The surface that this nanobody covers on a ribosome-associated protein from Pseudomonadota centres on the N-terminal strand, where glutamates alternate with hydrophobic residues. The end of a helix lies to one side, and the last strand and C-terminal tail to the other. All structures and binding outcomes described here come from prediction, and none has been measured.

Target: MQEFEVELSNEFIELHNLLKITNVASSGGQGKQIVASGDVQVDGHQELRKACKIRAGQIVQVGESVLIRVVAAAE

Starting nanobody: QVQLQESGGGLEQAGDSLRLSCAASGLAFSRYAMGWFRQAPGKEREFVAAIRANSGNTYYTNSVKGRFTISRDNAKNTVYLQMNSLKPEDTAVYYCARAQQPYVVPLTGTNYYWGQGTQVTVSS

Folding the sequences together gives this model.
Amino acid sequence: MQEFEVELSNEFIELHNLLKITNVASSGGQGKQIVASGDVQVDGHQELRKACKIRAGQIVQVGESVLIRVVAAAE
Amino acid sequence: QVQLQESGGGLEQAGDSLRLSCAASGLAFSRYAMGWFRQAPGKEREFVAAIRANSGNTYYTNSVKGRFTISRDNAKNTVYLQMNSLKPEDTAVYYCARAQQPYVVPLTGTNYYWGQGTQVTVSS
Repeated sequence: MQEFEVELSNEFIELHNLLKITNVASSGGQGKQIVASGDVQVDGHQELRKACKIRAGQIVQVGESVLIRVVAAAE
Repeated sequence: QVQLQESGGGLEQAGDSLRLSCAASGLAFSRYAMGWFRQAPGKEREFVAAIRANSGNTYYTNSVKGRFTISRDNAKNTVYLQMNSLKPEDTAVYYCARAQQPYVVPLTGTNYYWGQGTQVTVSS
């Protein structure tokens, strides 16, 4: 299983872009397709909205292969 | 492209300390997480430590917690690994690593650019 922490530079990141910057998806379009397929959970619940806003403190899981913890950049 | 050069490896006795350095080339060093991995003979490269770009928060594999400290100096484009209380099990080639994407901290061995490695040998 691949594990990541992602520091936010803004208030949120859209789900499909989160998949792109972690290389789970090779492009934003592939990221949207992965979300639409139903493999993505946000905080333990299936998420089908490609542009879902992900904020600090949330956890994104893609199947059994990827775990992403999203954290605030600032201290 | 980023280039990473480790230094400071060597032969130590168990219980000794050693500090590794890694100089990074390229722009925007401060936007990237940095890490150290190691590879013992016959084993896969394993995660040792990482440090975030912004907050400086650190991550360690369990076997080195309390003994190793990762740090960075953004003015010098350098990341360090202070290794205290060395054990023979720490014998490995140590690789400096820079995350491929800004503000992404990989905690496994993907999505990094790698240095050439420096040998650390700890005798009993």

Residues are numbered sequentially along each chain, not by an antibody scheme. In the starting model, CDR3 pairs with the target strand, the backbones of binder Y103, V105 and L107 hydrogen-bonding to those of target E7, E5 and E3. Binder V104 and P106 rest against target F4, while CDR2 approaches target E5 and E7. Each mutant is made from the template, the best design so far, and is compared with it.

## N54H in CDR2

N54H leaves predicted binding about the same. The histidine keeps the asparagine's backbone hydrogen bond to target E7 and adds packing against target E7 and A73. Binder S55, N57 and Q101 also gain contacts, with target E7, E75 and I21 respectively. These additions bring no clear advantage, and the starting design remains the template.

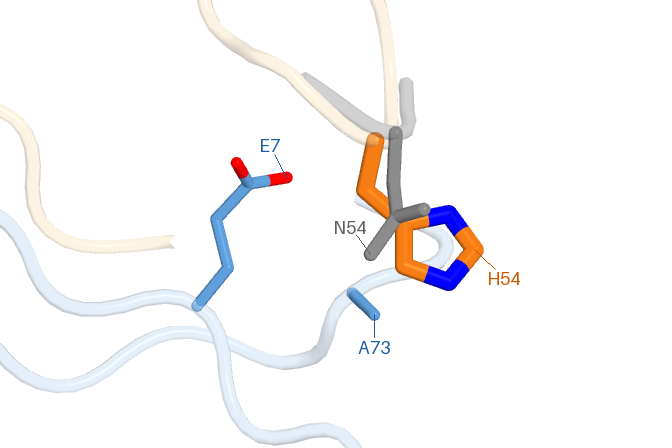
N54H beside target E7 and A73, with the old side chain in gray, the new one in orange and target residues in blue. These views use one predicted model apiece and draw its polar contacts as dashes; the text counts only contacts that most of the models share.

## R52G in CDR2

The R52G mutant is more likely to bind, by the model. It gives up a salt bridge to target E5 and packing on target E7 and V71, leaving a glycine that only grazes E7. In exchange, binder Y59 moves its hydrogen bond from E5 to E7, binder V105 settles against E7, and binder L107 against E5. Removing the side chain may let these neighbours fit the strand better. R52G is carried forward in the template.

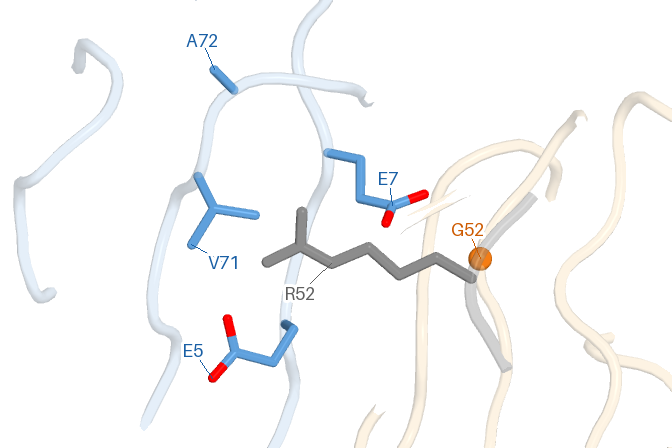
R52G with target E5, E7, V71 and A72.

## G52S in CDR2

G52S comes out far behind in the prediction. Serine makes its own hydrogen bond to target E7, but binder A53 and Y59 lose theirs, and binder V105 no longer lies against that glutamate. Y59 returns to target E5, its partner when arginine is present. Even a small side chain here appears to upset the arrangement around E7.

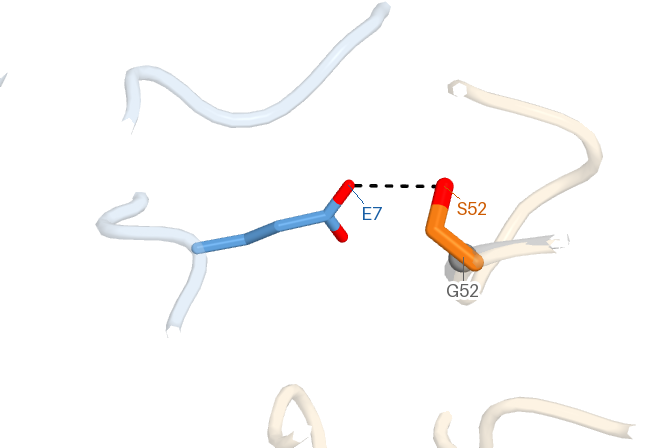
G52S next to target E7.

## P106W in CDR3

P106W is predicted to weaken binding greatly. Tryptophan keeps the proline's contact with target F4 and extends to target T22, yet binder L107 loses its packing on target E3 and E5, and binder N111 comes away from F4. Proline restricts the backbone, so its compact ring may help to hold these neighbours in place.

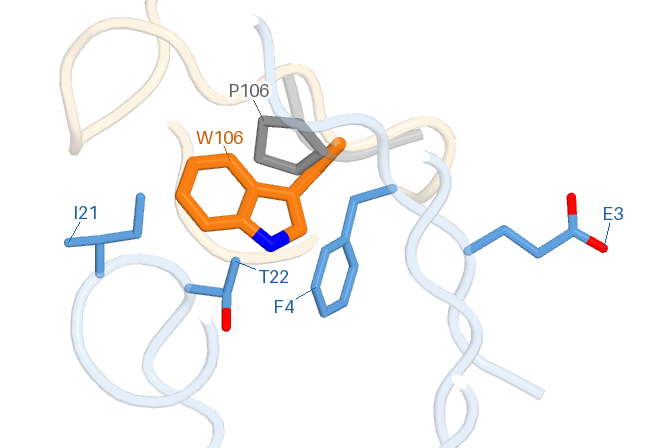
P106W among target E3, F4, I21 and T22.

## P106Q in CDR3

With P106Q, the model finds the nanobody much less likely to bind. A flexible polar side chain replaces the ring that rests on target F4, plausibly costing both rigidity and nonpolar contact. The mutant cannot be placed reliably on the target, so its new contacts are unknown.

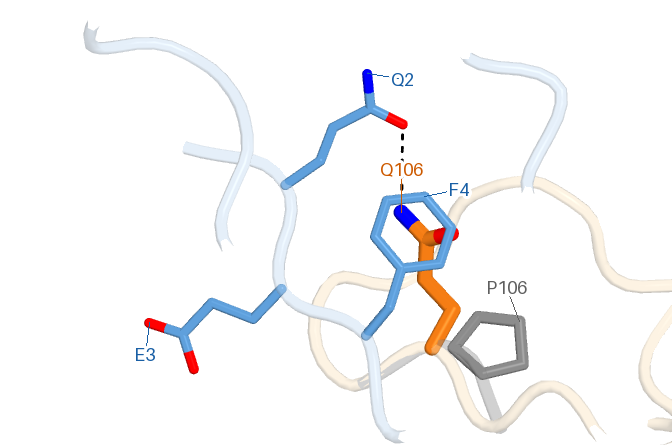
P106Q with target Q2, E3 and F4.

## Q100T in CDR3

The prediction is essentially unchanged by Q100T. Glutamine and threonine alike only brush target N23, which suggests a position on the rim with little to gain or lose from this exchange. The template keeps Q100.

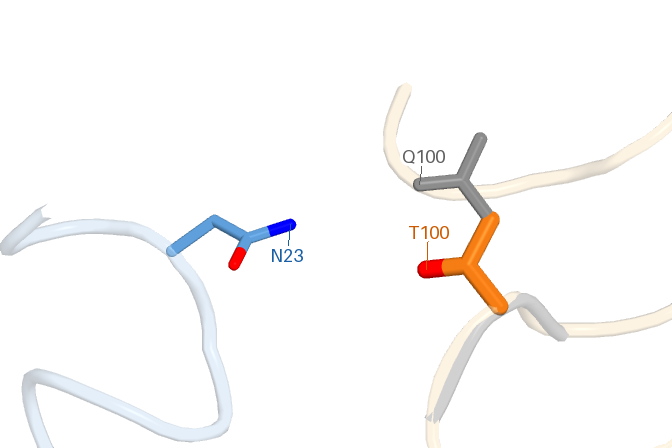
Q100T near target N23.

## A53H in CDR2

A53H falls behind the template in the prediction. The backbone hydrogen bond to target E7 survives, and the histidine adds side-chain hydrogen bonding and packing with the same glutamate. These apparently favorable contacts do not explain the setback.

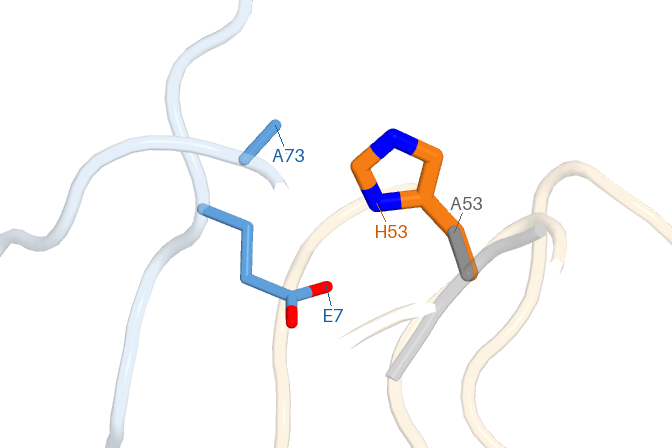
A53H beside target E7 and A73.

## G52L in CDR2

By the model, G52L makes binding far less likely. Where glycine sits at the fringe of target E7, leucine yields no dependable bound structure. Arginine, serine and leucine all trail glycine despite their different chemistry, which suggests that the absence of a side chain is what suits this position.

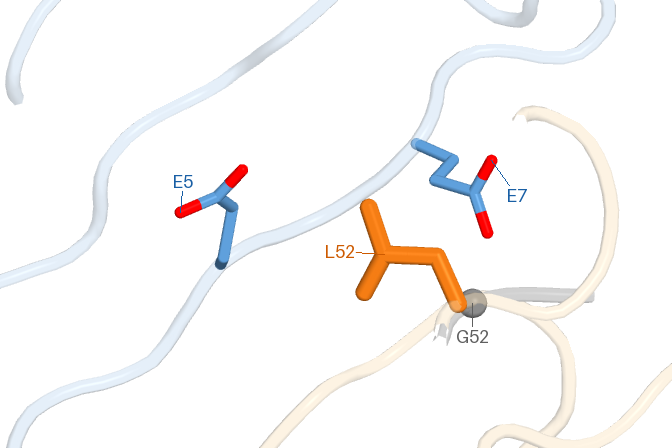
G52L with target E5 and E7.

## L107D in CDR3

A large loss of binding is predicted for L107D. The template's leucine lies across target E3 and E5, so aspartate would bring a negative charge between acidic side chains. Repulsion is a reasonable inference, although the mutant's position is too uncertain for contacts to be read.

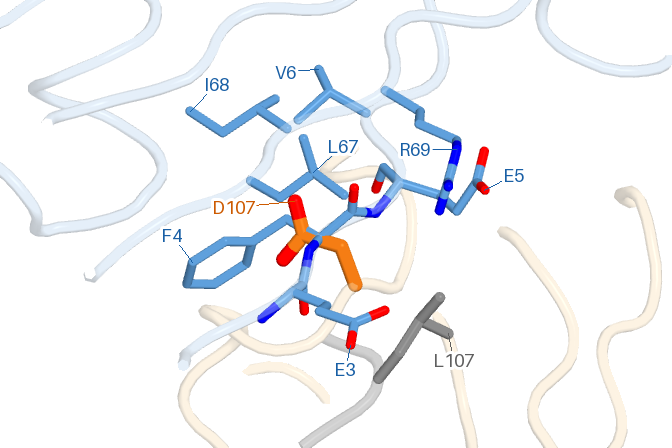
L107D laid onto the template's pose, with target E3, E5, R69 and neighbouring residues.

## V104W in CDR3

The V104W mutant finishes far behind in the prediction. Valine nestles against target F4, V6 and I21, whereas tryptophan meets target F4 and N23, and the nanobody shifts. Binder Y59 loses its hydrogen bond to target E7, and binder V105 and P106 lose their packing on target E5 and F4. The indole seems too large for this hydrophobic site.

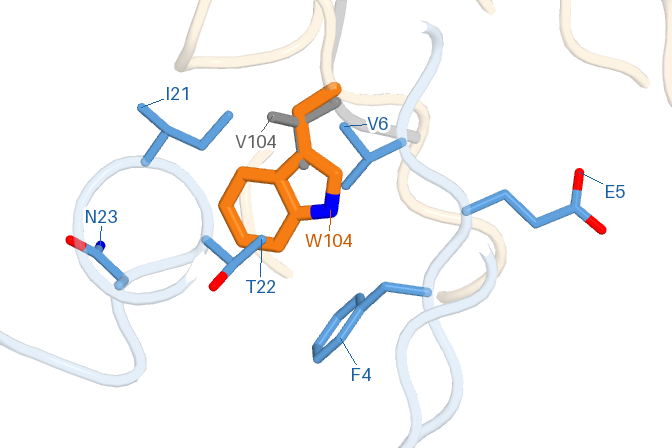
V104W among target F4, V6, I21 and N23.

## L107R in CDR3

L107R is predicted to strengthen binding. Arginine preserves the leucine's backbone pairing with target E3 and its packing on target E3 and E5, and adds a salt bridge to E5. Set beside the aspartate result, this suggests that positive charge suits the site, even with the like charge of target R69 close by.

CDR2 also engages the target's tail. Binder N54 bonds to the backbone of target A74 and rests on target E75, while binder S55 pairs backbone to backbone with E75. The template is now R52G/L107R.

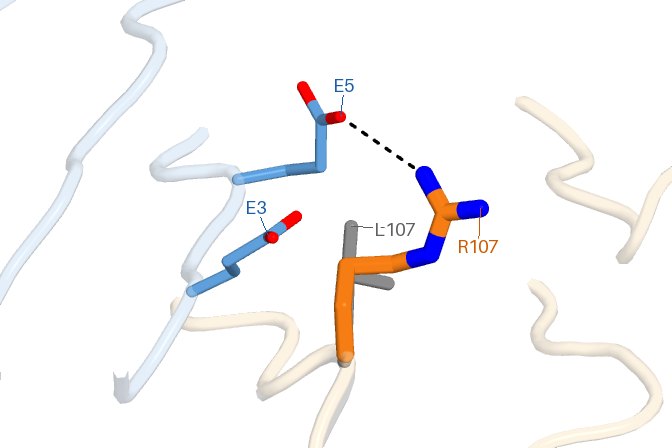
L107R with target E3 and E5.

## V104W on the R52G/L107R template

On this template, V104W again leaves the nanobody much less likely to bind, by the model. Valine here contacts target F4 and I21, and with tryptophan no trustworthy complex emerges. The salt bridge further along CDR3 apparently cannot make up for the added bulk.

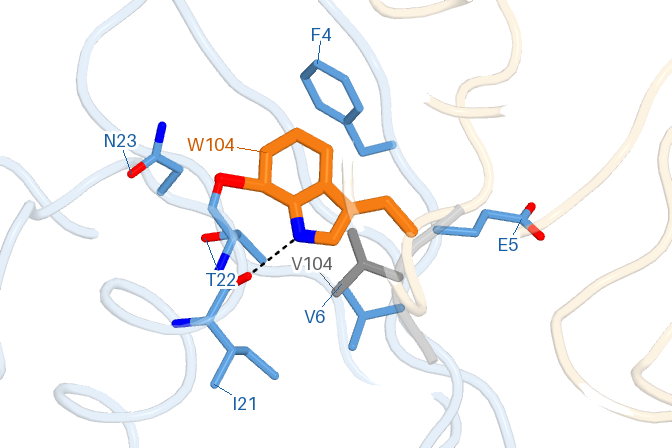
V104W with target F4, V6, I21, T22 and N23.

## N111Q in CDR3

N111Q comes out about level in the prediction. In the current template the asparagine only skims target Q2, F4, T22 and N23. The longer glutamine reaches far enough to lie against F4 and bond to the backbone of T22, but with no evident benefit, and the substitution is not kept.

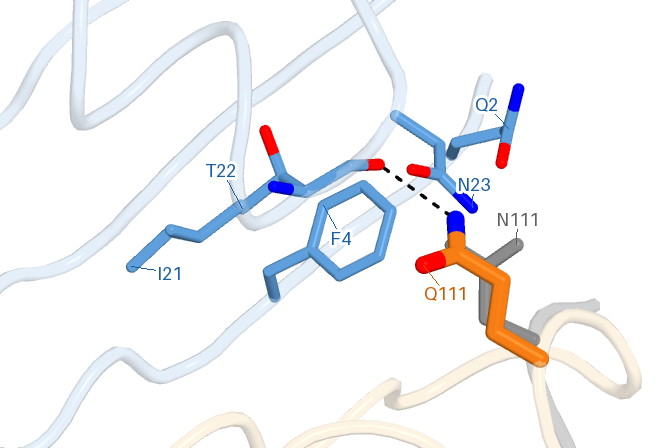
N111Q near target Q2, F4, I21, T22 and N23.

## P106K in CDR3

P106K sharply weakens predicted binding. The proline's contact with target F4 gives way to a complex that the model cannot settle on. Aromatic, neutral polar and charged replacements all fare poorly, pointing to proline's shape and backbone constraint as the likely requirement.

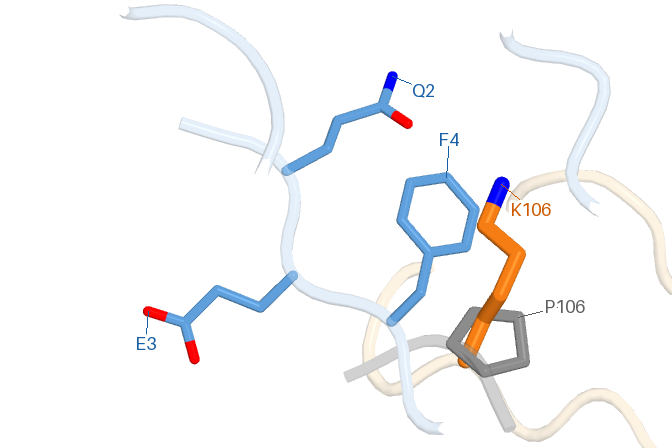
P106K beside target Q2, E3 and F4.

## N54A in CDR2

The model rates the N54A mutant far less likely to bind. Asparagine lies against target A74 and E75 and bonds to the A74 backbone. Alanine bonds to A74 through its own backbone and contacts target E7 and A73. Binder S55 leaves E75 for E7, and binder N57 loses its hydrogen bond to E7.

The asparagine may help to hold CDR2 against the tail. Histidine's neutral result need not conflict with this, since it is also polar and is tested in the starting design, which lacks these tail contacts.

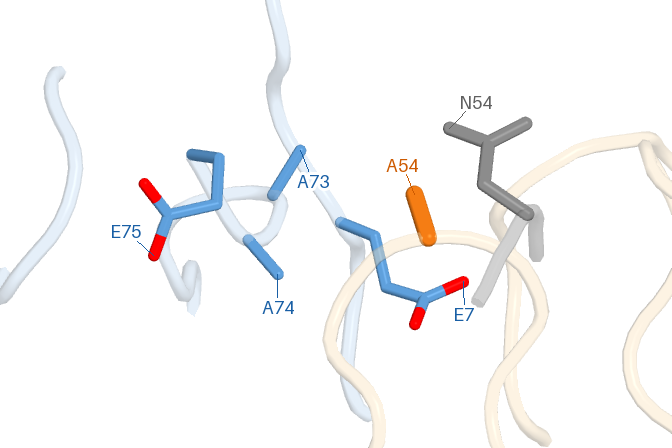
N54A with target E7, A73, A74 and E75.

## V104S in CDR3

V104S drops far behind in the prediction. No reliable placement is found, but a small hydroxyl-bearing side chain would be a poor substitute for valine against nonpolar target F4 and I21. Together with the tryptophan mutants, this suggests that both size and hydrophobicity matter here.

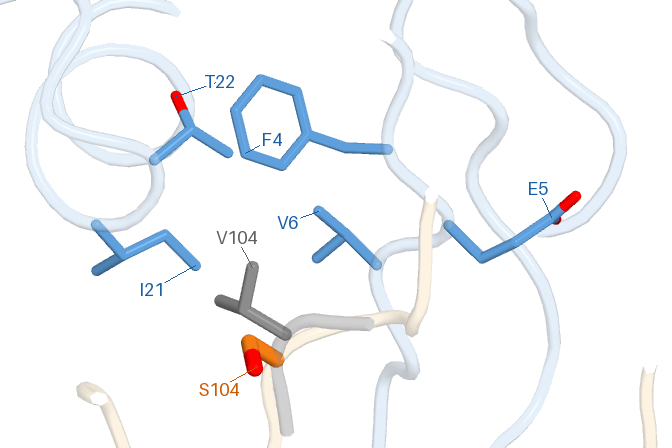
V104S laid onto the template's pose, with target F4, V6, I21 and T22.

## Y103D in CDR3

Weaker binding is predicted for Y103D. Backbone pairing with target E7 persists, but the ring's packing on target E7 and A73 disappears. Binder N54 and S55 also release target E75, although binder V104 gains contact with target T22. The lost aromatic surface and a new negative charge near E7 may both contribute.

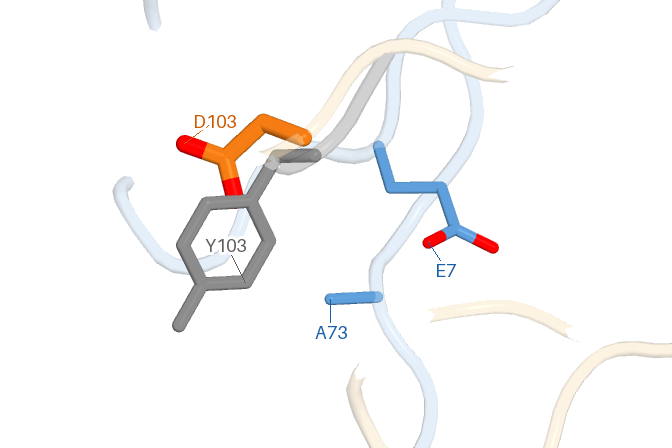
Y103D next to target E7 and A73.

## S55T in CDR2

S55T makes the nanobody less likely to bind, by the model. Serine hydrogen-bonds to the backbone of target E75 through its own backbone and its hydroxyl, whereas threonine hardly reaches target A74 and E75. Binder N54 also loses its bond to A74 and its packing on E75. The extra methyl group may hinder a close approach to the tail.

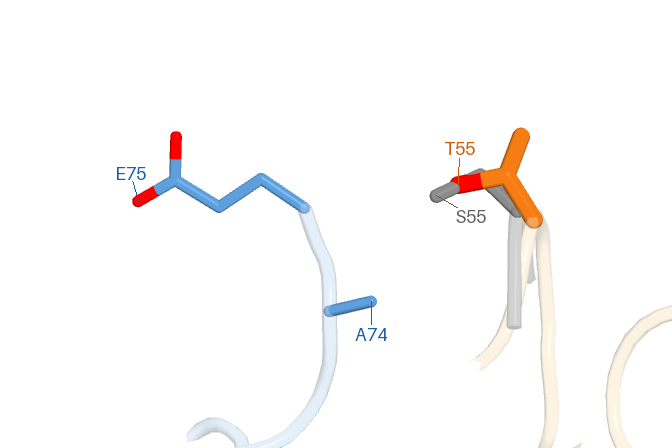
S55T with target A74 and E75.

## What the target wants

The best design is R52G/L107R, which comes out far ahead of the starting nanobody in the prediction and has a confidently modelled interface.

Final nanobody: QVQLQESGGGLEQAGDSLRLSCAASGLAFSRYAMGWFRQAPGKEREFVAAIGANSGNTYYTNSVKGRFTISRDNAKNTVYLQMNSLKPEDTAVYYCARAQQPYVVPRTGTNYYWGQGTQVTVSS

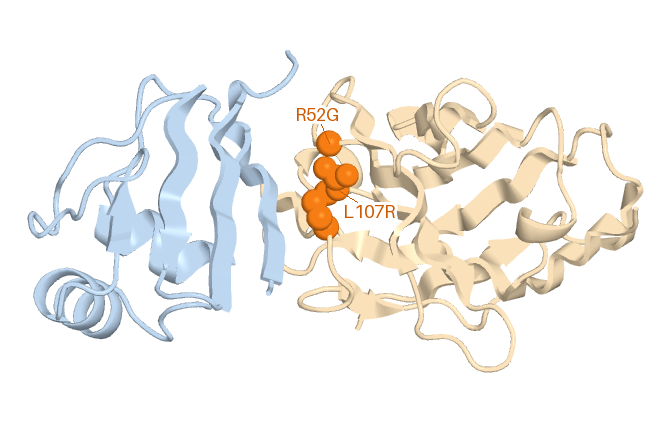
The final complex, with the target in pale blue, the binder in pale orange and the side chains that differ from the start as orange spheres.

The predictions favor a binder that pairs its CDR3 backbone with target E3, E5 and E7 and matches the chemistry on each face of that strand. Toward target F4 and I21, they favor a modest hydrophobic side chain, valine, at binder position 104, and a proline at 106 to lie against F4. Bulky or polar replacements at either position carry a large predicted cost. On the acidic face, they favor arginine at binder position 107 for its salt bridge to target E5, and tyrosine at binder position 103 to cover target E7 and A73. Aspartate is best avoided at both.

In CDR2, the preference is for glycine at 52 and alanine at 53, with binder N57 and Y59 hydrogen-bonding to target E7. The small polar binder residues N54 and S55 are favored for holding the backbone of the target's tail. Binder positions 100 and 111, on the rim, tolerate the polar exchanges tried. Added contacts alone are a poor guide on this surface, and the predictions disfavor side chains that gain a contact of their own while pulling their neighbours off the strand or the tail.